Nanobody design against an Opitutae DUF3293 domain-containing protein

The nanobody covers a patch of strands and adjoining loops on its target, a DUF3293 domain-containing protein from an Opitutae bacterium. This surface mixes hydrophobic and polar side chains and takes in the end of the target chain. Nothing here is tested in an assay: all structures and effects on binding are model predictions.

Target sequence: MNPAYSETQFIRSFDTTAIPKHAFILTAYNPMDQKLPEKENQKRNKILEDLIKQAGALCLPIIGASKDLIHQEPSFLTDLNKAQAIELAEKFNQRAIFEIKEDSLAIICTDEKNSAIVLGSFQDRWITT

Starting nanobody: QVQLAESGGGLVQAGGSLRLSCAASGRTSSIVAQGWFRQAPGKERDFVAGIWLSSGKTYYADSVKGRFTITRDNYKNTLYLQMDSLKPEDTAVYYCKGVLYDRDEYTTSDVWGQGTLVTVSS

Backbone model:
Amino acid sequence: MNPAYSETQFIRSFDTTAIPKHAFILTAYNPMDQKLPEKENQKRNKILEDLIKQAGALCLPIIGASKDLIHQEPSFLTDLNKAQAIELAEKFNQRAIFEIKEDSLAIICTDEKNSAIVLGSFQDRWITT
Amino acid sequence: QVQLAESGGGLVQAGGSLRLSCAASGRTSSIVAQGWFRQAPGKERDFVAGIWLSSGKTYYADSVKGRFTITRDNYKNTLYLQMDSLKPEDTAVYYCKGVLYDRDEYTTSDVWGQGTLVTVSS
């Protein structure tokens, strides 16, 4: 697991709606942690956004950012169930997703399907703009 | 657009101190985070320290913890790096970085300064 995932910070706008008590954060950016051109990443994220919305789920923009300010990845916060979230992450070759239960944040690895690493409070990582 | 300009670099003896400044101008309200990076000759640009503007949270590379302090004057839109107990291995070009957030597009972009050279002699 890339240690940068364990230290991720999340950026959202002041206009964001209330966050569901059980949610996931997904991205289509940089499959297998390989940097792609920005336009390709934007196309991938548009497809992911559309798939989330077609499933009838919440789709809120959120940005995952590393503490070292090297990486920022546009992402989506969604109330898909866990199986749906993992399926989409695998479709876009993502190695992990974030799960929020109440305020508890965890990394869920897609390659092993059942390994989770609890990171602590989501609110401690939430950056308002 | 946002522009960043570093200053304060120079030659200093090992054990000495130096303070770098990074003045931000332009559409500075879009800045959500700033940081310092450094690049020694023949090496990649490495993270030194960062600060998130709204929370004030700071983060440091292990190699500088306890010796360097990042601060920001939000009134002046100026980022600082206080460097104490300098070592020869701190010799590098120091770059100021800004992370800009676009509320309409929900995206970020990076802006970099031109760099300021710090040389630490033994």
């Amino acid at each position: 697991m890339n240690p940068a995932y364990s230290e991720t910070q999340f950026i959202r706008s002041f206009d964001t709606t209330a966050i569901p008590k059980h949610a996931f954060i997904l991205t289509a950016y940089n499959p297998m942690d390989q940097k792609l051109p920005e336009k390709e990443n934007q196309k991938r994220n548009k497809i992911l956004e559309d798939l989330i919305k077609q499933a009838g789920a919440l789709c809120l923009p959120i940005i995952g950012a590393s503490k070292d300010l090297i990486h920022q990845e546009p992402s989506f916060l969604t109330d898909l169930n866990k199986a749906q979230a993992i399926e989409l992450a695998e479709k876009f070759n993502q190695r992990a997703i974030f799960e929020i239960k109440e305020d508890s944040l965890a990394i869920i690895c897609t390659d092993e399907k059942n390994s989770a690493i609890v990171l602590g409070s989501f609110q401690d990582r939430w950056i308002t703009t | 657009q946002v522009q960043l300009a570093e200053s304060g670099g120079g030659l200093v003896q090992a054990g000495g101190s130096l303070r770098l400044s990074c003045a931000a101008s332009g559409r500075t309200s879009s800045i959500v985070a700033q940081g310092w990076f450094r690049q020694a000759p023949g090496k990649e640009r490495d993270f030194v320290a960062g600060i998130w503007l709204s929370s004030g949270k700071t983060y440091y590379a292990d190699s500088v913890k306890g010796r360097f302090t990042i601060t920001r004057d939000n009134y002046k839109n100026t980022l600082y790096l206080q460097m104490d107990s300098l070592k020869p291995e701190d010799t590098a070009v120091y770059y100021c970085k800004g992370v800009l957030y676009d509320r309409d597009e929900y995206t970020t972009s990076d802006v970099w300064g031109q760099g300021t050279l710090v040389t630490v002699s033994s």

Numbering is sequential along each chain and follows no antibody scheme. At the start, binder Trp52 in CDR2 lies against target Gln9, Ile11, Ala65, Leu69 and Ile127. Binder Ala33, Phe37, Phe47 and Lys97 meet the target loop from Asp68 to Ile70, while CDR3 extends across target Ser13, Pro61, Ile63 and Gln72. Each step changes the best design so far, called the incumbent.

Step 1. Changing binder Tyr106 to Phe, in CDR3, increases predicted affinity. The tyrosine rests on target Ser13 and Pro61, whereas the phenylalanine lies against Pro61, Ile62, Pro74, Ser75 and Phe76. Losing the hydroxyl may help the ring settle on this largely nonpolar patch. Binder Tyr101 and Arg103 also gain hydrogen bonds to target Ser13, though Tyr101 leaves target Ile11. The change is carried forward.

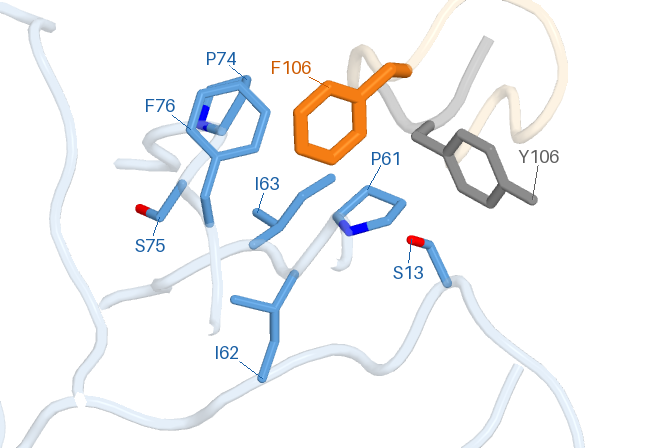
Tyr106 to Phe, with the old side chain gray, the new one orange and target residues, including Ser13, Pro61, Pro74 and Phe76, blue. Throughout, dashed lines are the polar contacts of just the one model drawn; the text goes by what most predictions agree on, which may be fewer bonds.

Step 2. Binder Trp52 to Leu, in CDR2, sends computed binding sharply down. The tryptophan spans target Ile11, Ala65, Leu69 and Ile127, and the variant cannot be placed reliably on the target. Leucine is also hydrophobic, but is probably too small to bridge these residues as the broad indole ring does. Trp52 stays.

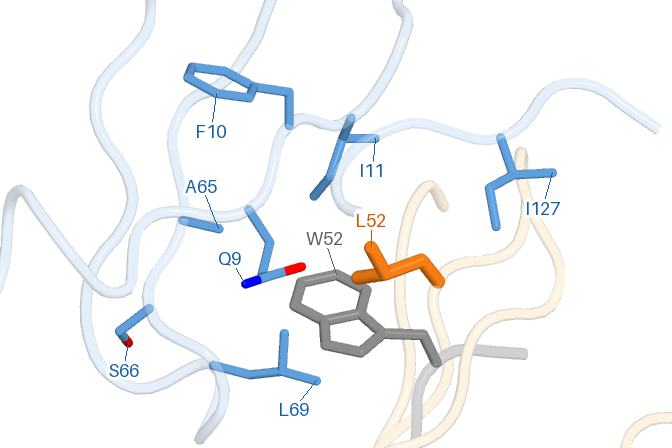
Trp52 to Leu, among target Gln9, Ile11, Ala65, Leu69 and Ile127.

Step 3. With binder Gly50 to Glu, in CDR2, predicted affinity decreases greatly. The glycine only grazes target Leu69, and the variant has no dependable docked position. A long acidic side chain may lack room here, or be repelled by nearby target Asp68. The incumbent stands.

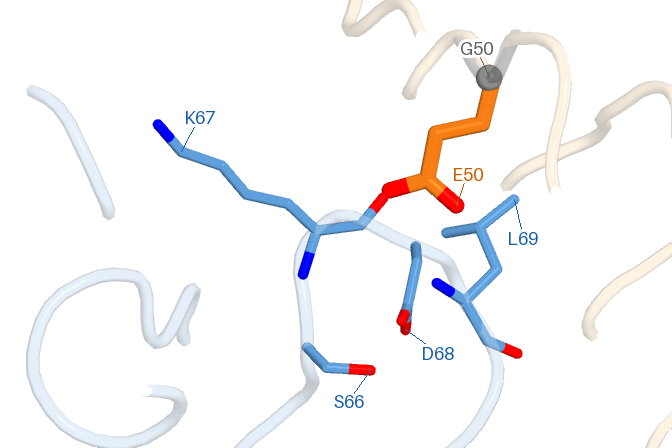
Gly50 to Glu, with the variant overlaid on the earlier pose beside target Ser66, Lys67, Asp68 and Leu69.

Step 4. Computed binding goes down after binder Val99 to Asn, in CDR3. Both side chains contact target Gln72, and the asparagine adds a hydrogen bond to the backbone of target Leu69. Binder Thr107 and Thr108 pick up contacts too. These gains may not repay the cost of stripping water from an amide where a nonpolar group fits. Val99 is retained.

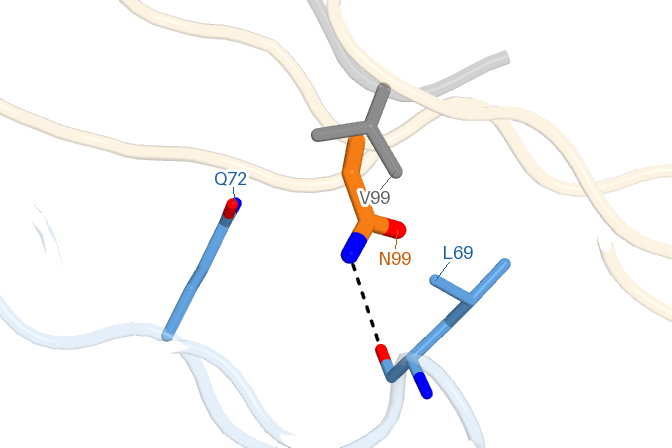
Val99 to Asn, next to target Leu69 and Gln72.

Step 5. Binder Ser55 to Asn and Tyr59 to Glu, both in CDR2, together increase predicted affinity. Ser55 has no lasting contact, while Asn55 brushes target Trp126 and Ile127. Glu59 gives up the tyrosine's hydrogen bond and packing with target Gln9 but stays against target Lys67, whose positive charge may suit it. Binder Ser54 also gains packing with target Thr128. Neither change can be credited alone, and both enter the incumbent.

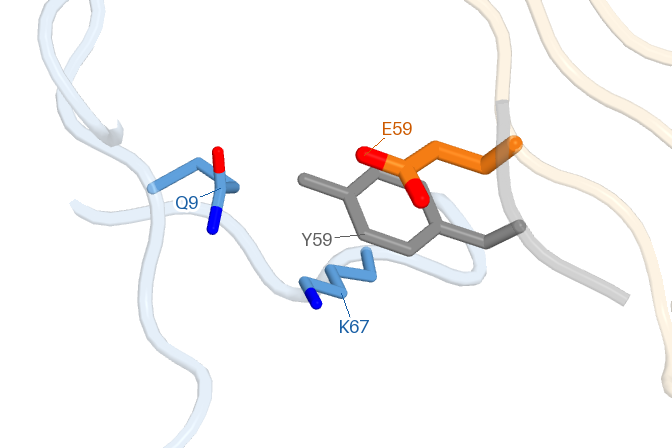
Tyr59 to Glu, with target Gln9 and Lys67.

Step 6. Binder Gln34 to Met, in CDR1, leaves computed binding essentially unchanged. Either residue makes only marginal contact with target Leu69, so a less polar side chain seems to have little to gain here. The incumbent keeps Gln34.

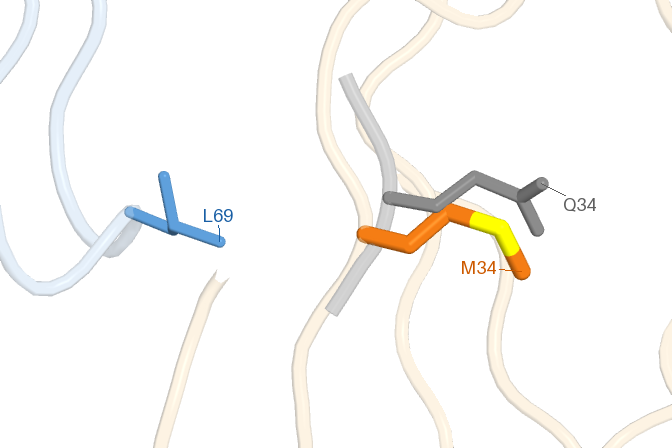
Gln34 to Met, near target Leu69.

Step 7. Pairing binder Lys97 to Trp with Thr107 to Phe, in CDR3, decreases predicted affinity steeply. In the incumbent, Lys97 hydrogen-bonds to the backbone of target Leu69 and Thr107 to target Glu38. The variant yields no trustworthy complex. Bulky rings could both break these bonds and crowd the interface, but their separate effects are unknown. Both changes are dropped.

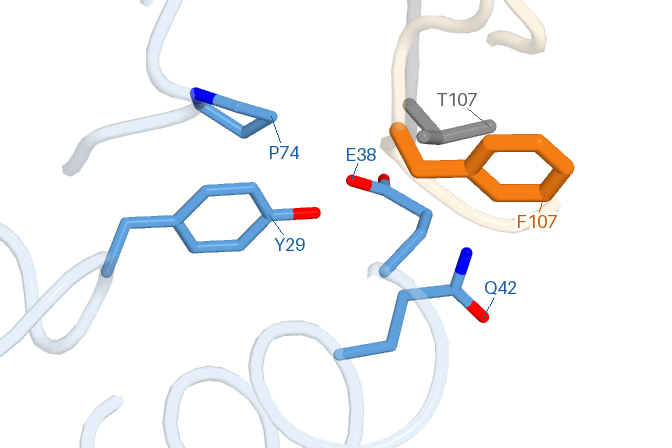
Thr107 to Phe, with target Tyr29, Glu38, Gln42 and Pro74.

Step 8. Binder Phe106 to Pro, in CDR3, brings computed binding down. The phenylalanine reaches target Pro61, Pro74, Ser75 and Phe76, but proline keeps only Pro61. Binder Ser54 also loses its hold on target Thr128, and binder Thr107 its bond to target Glu38. A smaller ring and a more constrained backbone plausibly weaken the loop's fit. Phe106 remains in the incumbent.

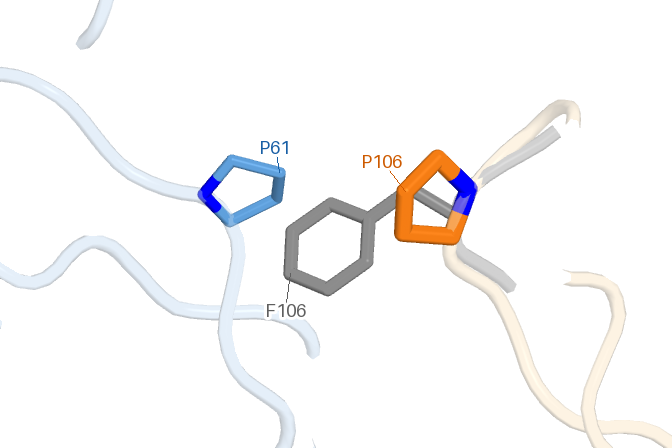
Phe106 to Pro at target Pro61, with the old binder overlaid on the new pose.

Step 9. Predicted affinity decreases with binder Val32 to Ile in CDR1 and Thr108 to Ile in CDR3. Position 32 stays loosely near target Ile11, while Ile108 adds target Pro74 to the threonine's contacts with Ile63 and Gln72. Elsewhere, binder Arg103 gains a hydrogen bond to target Thr129, binder Thr107 trades its bond with target Glu38 for contact with Gln42, and binder Ser54 loses packing with target Thr128. This mixed picture does not explain the decline. Neither change is kept.

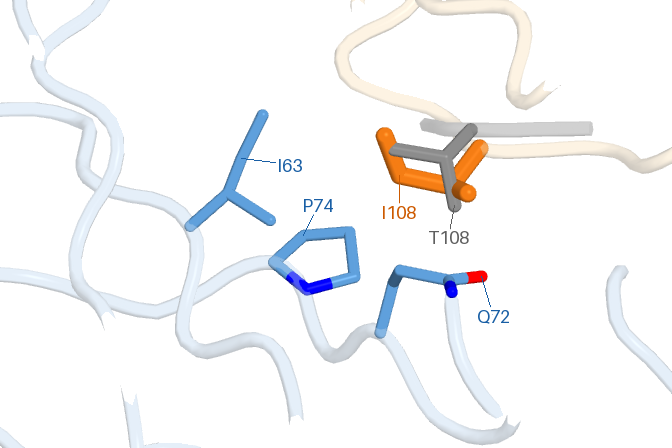
Thr108 to Ile, against target Ile63, Gln72 and Pro74.

Step 10. With binder Ser54 to Glu in CDR2 and Phe106 to Tyr in CDR3, computed binding goes up. Glu54 replaces the serine's hydrogen bond to the target Thr128 backbone with a salt bridge to target Arg12, and lies along Ile127, Thr128 and Thr129. Tyr106 keeps target Pro61 and Phe76, exchanging Pro74 and Ser75 for Glu49. Binder Phe47, Asn55 and Thr107 gain packing with target Leu69, Ile127 and Gln42 respectively, although the bond to target Glu38 is lost. Since step 1 favors Phe at 106, the salt bridge is a plausible source of the gain, but no variant isolates it. Both changes are carried forward.

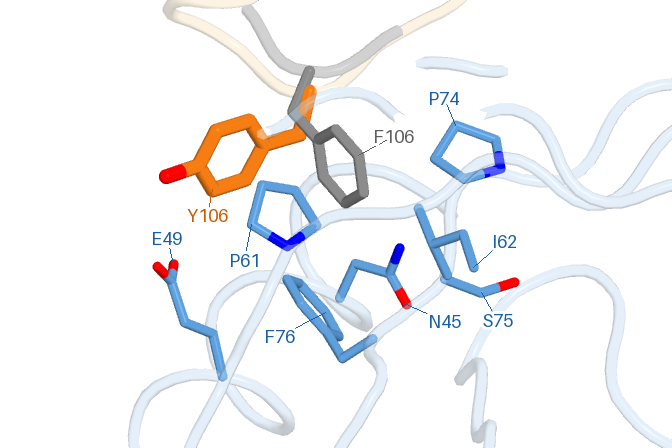
Phe106 to Tyr, with target residues including Glu49, Pro61, Pro74 and Phe76.

Step 11. Binder Tyr106 to Gln and Thr108 to Arg, in CDR3, cause a large decrease in predicted affinity. Tyr106 covers target Glu49, Pro61 and Phe76, and Thr108 sits against target Ile63, Gln72 and Pro74. The variant's placement is uncertain. Losing the ring, forcing a long charged side chain into a compact site, or both may be responsible. The incumbent holds.

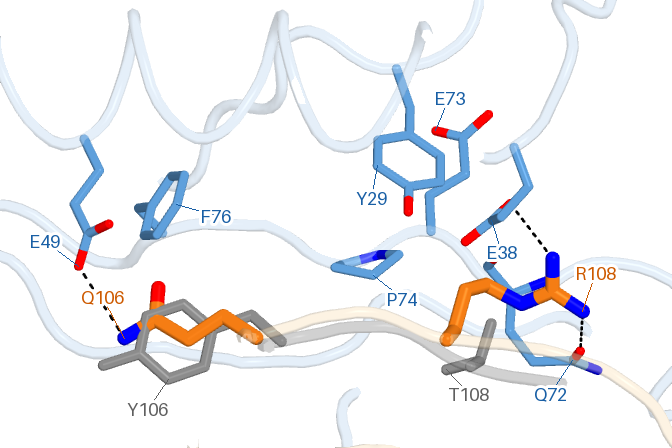
Thr108 to Arg and Tyr106 to Gln, with target residues including Glu49, Gln72, Pro74 and Phe76.

Step 12. Binder Asp110 to Asn, in CDR3, increases predicted affinity. Both residues just skim target Gln72, so the contacts do not account for the gain. Removing a charge while keeping nearly the same shape may lower the cost of sitting at the interface edge. Asn110 joins the incumbent.

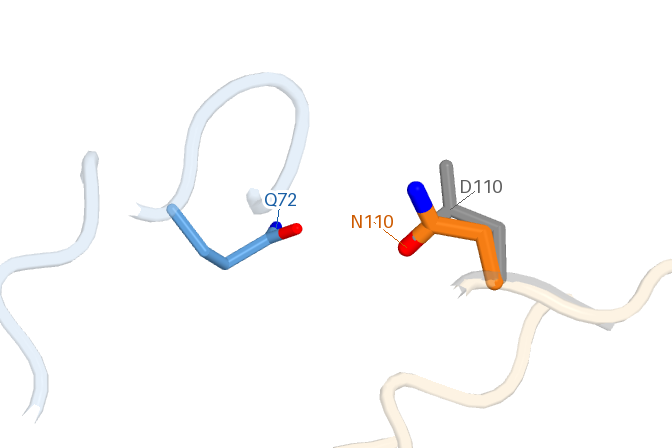
Asp110 to Asn, beside target Gln72.

Step 13. Computed binding goes far down with binder Asn55 to His in CDR2 and Tyr101 to Asn in CDR3. His55 preserves the contact with target Ile127. Asn101 leaves the tyrosine's place on target Ser13 and Ile63, instead touching Ile11 and hydrogen-bonding to the backbone of Arg12 and Thr129. Binder Glu54 gains hydrogen bonds to target Thr128 but loses its salt bridge, and binder Phe47 and Lys57 let go of target Leu69 and Gln9. The new bonds apparently cannot offset these losses. The pair is discarded.

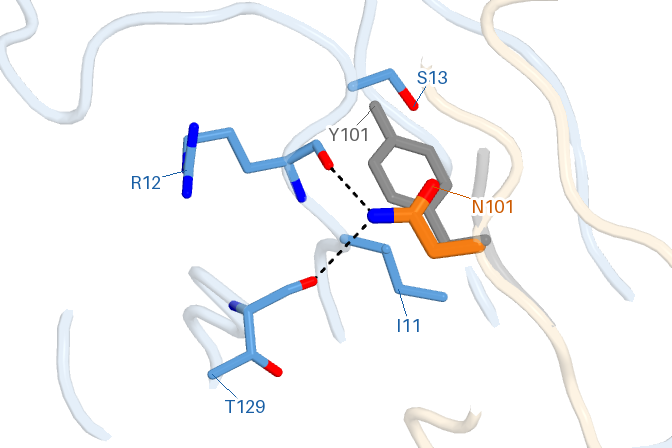
Tyr101 to Asn near target Ile11, Arg12, Ser13 and Thr129, with the old binder overlaid on the new pose.

Step 14. Binder Glu54 to Thr in CDR2, combined with Tyr101 to Gly in CDR3, decreases predicted affinity severely. The changes remove the charge that pairs with target Arg12 and the ring that covers target Ser13 and Ile63. No reliable bound arrangement emerges, and either loss could contribute. Glu54 and Tyr101 stay.

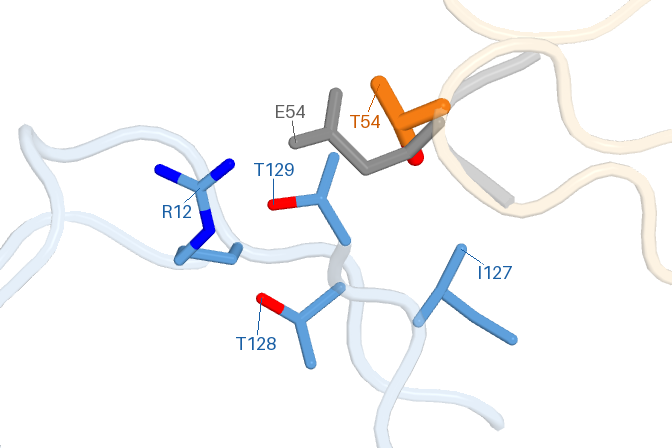
Glu54 to Thr, with the variant overlaid on the earlier pose beside target Arg12, Ile127, Thr128 and Thr129.

Step 15. After binder Gly35 to Pro in CDR1 and Tyr106 to Glu in CDR3, computed binding goes down sharply. Gly35 lies at the fringe of target Leu69 and Tyr106 against target Glu49, Pro61 and Phe76, while the variant's contacts cannot be read with confidence. Proline may distort the binder backbone, and glutamate would replace a ring with a negative charge near target Glu49. Neither is adopted.

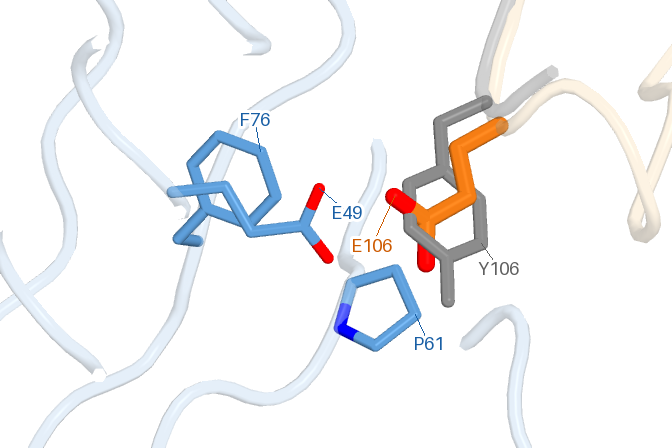
Tyr106 to Glu, with target Glu49, Pro61 and Phe76.

Step 16. Binder Asn55 to Val, in CDR2, decreases predicted affinity by a wide margin. The asparagine rests against target Ile127, which valine scarcely reaches. Neighboring binder Glu54 loses target Ile127 and its salt bridge to Arg12, and binder Phe47 loses target Leu69, while binder Tyr101 and Arg103 gain contact with target Thr129. The beta-branched valine may disfavor the loop shape that positions Glu54. Asn55 is retained.

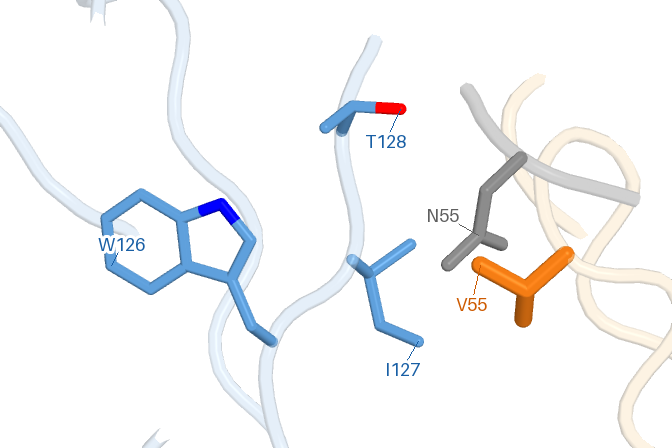
Asn55 to Val, alongside target Trp126, Ile127 and Thr128.

Step 17. Changing binder Asn110 to Tyr, in CDR3, drives computed binding far down. The asparagine has only glancing contact with target Gln72, yet the variant finds no convincing position on the target. Since the smaller Asp and Asn are both accommodated, the ring probably crowds the interface or displaces CDR3. The incumbent is unchanged.

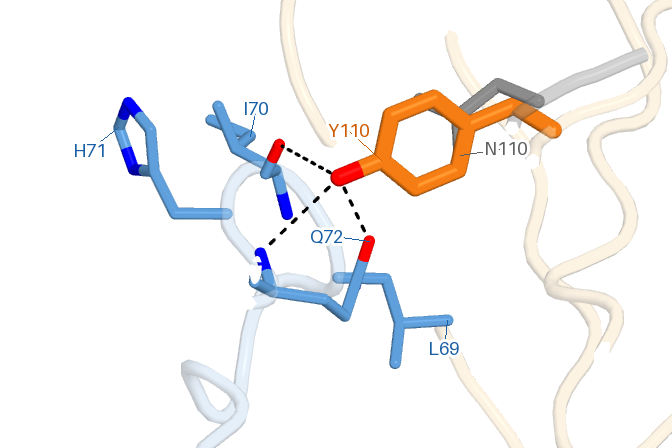
Asn110 to Tyr, near target Leu69, Ile70, His71 and Gln72.

Step 18. Predicted affinity decreases greatly with binder Tyr101 to Ser, in CDR3. Serine hardly reaches target Ser13 and Ile63, where the ring lies. Binder Phe47 and Tyr106 lose target Leu69 and Glu49 respectively, although binder Asn110 gains a hydrogen bond to target Gln72. This single change suggests that the ring's packing matters, consistent with steps 13 and 14. Tyr101 stays.

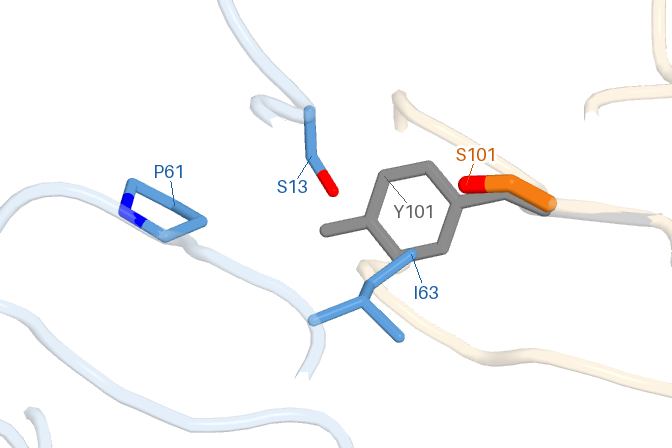
Tyr101 to Ser, with target Ser13, Pro61 and Ile63.

The best design overall is the incumbent from step 12: QVQLAESGGGLVQAGGSLRLSCAASGRTSSIVAQGWFRQAPGKERDFVAGIWLENGKTEYADSVKGRFTITRDNYKNTLYLQMDSLKPEDTAVYYCKGVLYDRDEYTTSNVWGQGTLVTVSS

It carries Ser54 to Glu, Ser55 to Asn, Tyr59 to Glu and Asp110 to Asn, with position 106 back at its original Tyr. Its predicted affinity is far above that of the start, and its interface is modelled with confidence.

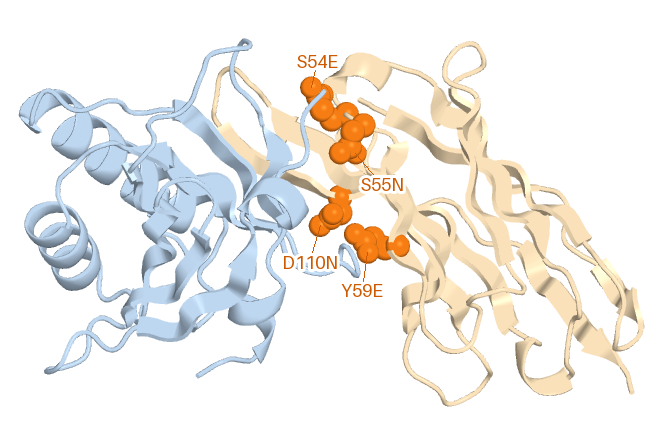
The whole final complex, with the target pale blue, the binder pale orange and side chains that differ from the start as orange spheres.

Against this target, the predictions favor aromatic side chains on the hydrophobic patches: binder Trp52 across target Ile11, Ala65, Leu69 and Ile127, binder Tyr101 over target Ser13 and Ile63, and Phe or Tyr at binder 106 against target Pro61 and Phe76. In CDR2 they favor Glu54 paired with target Arg12, Asn55 beside target Ile127 and Glu59 next to target Lys67, though each arrives with a second change. Near target Gln72 they prefer compact binder residues: nonpolar Val99, neutral Asn110 and, on evidence from paired changes only, Thr108. Binder Ala33, Phe37, Phe47 and Lys97 continue to hold the target loop around Leu69.

The predictions argue against shrinking the binder's aromatic anchors, placing Val at 55, or adding a large side chain at 50 or 110, where sparse contact need not mean spare room. They also give little reason to trade good packing for extra hydrogen bonds, since several variants gain such bonds while computed binding goes down.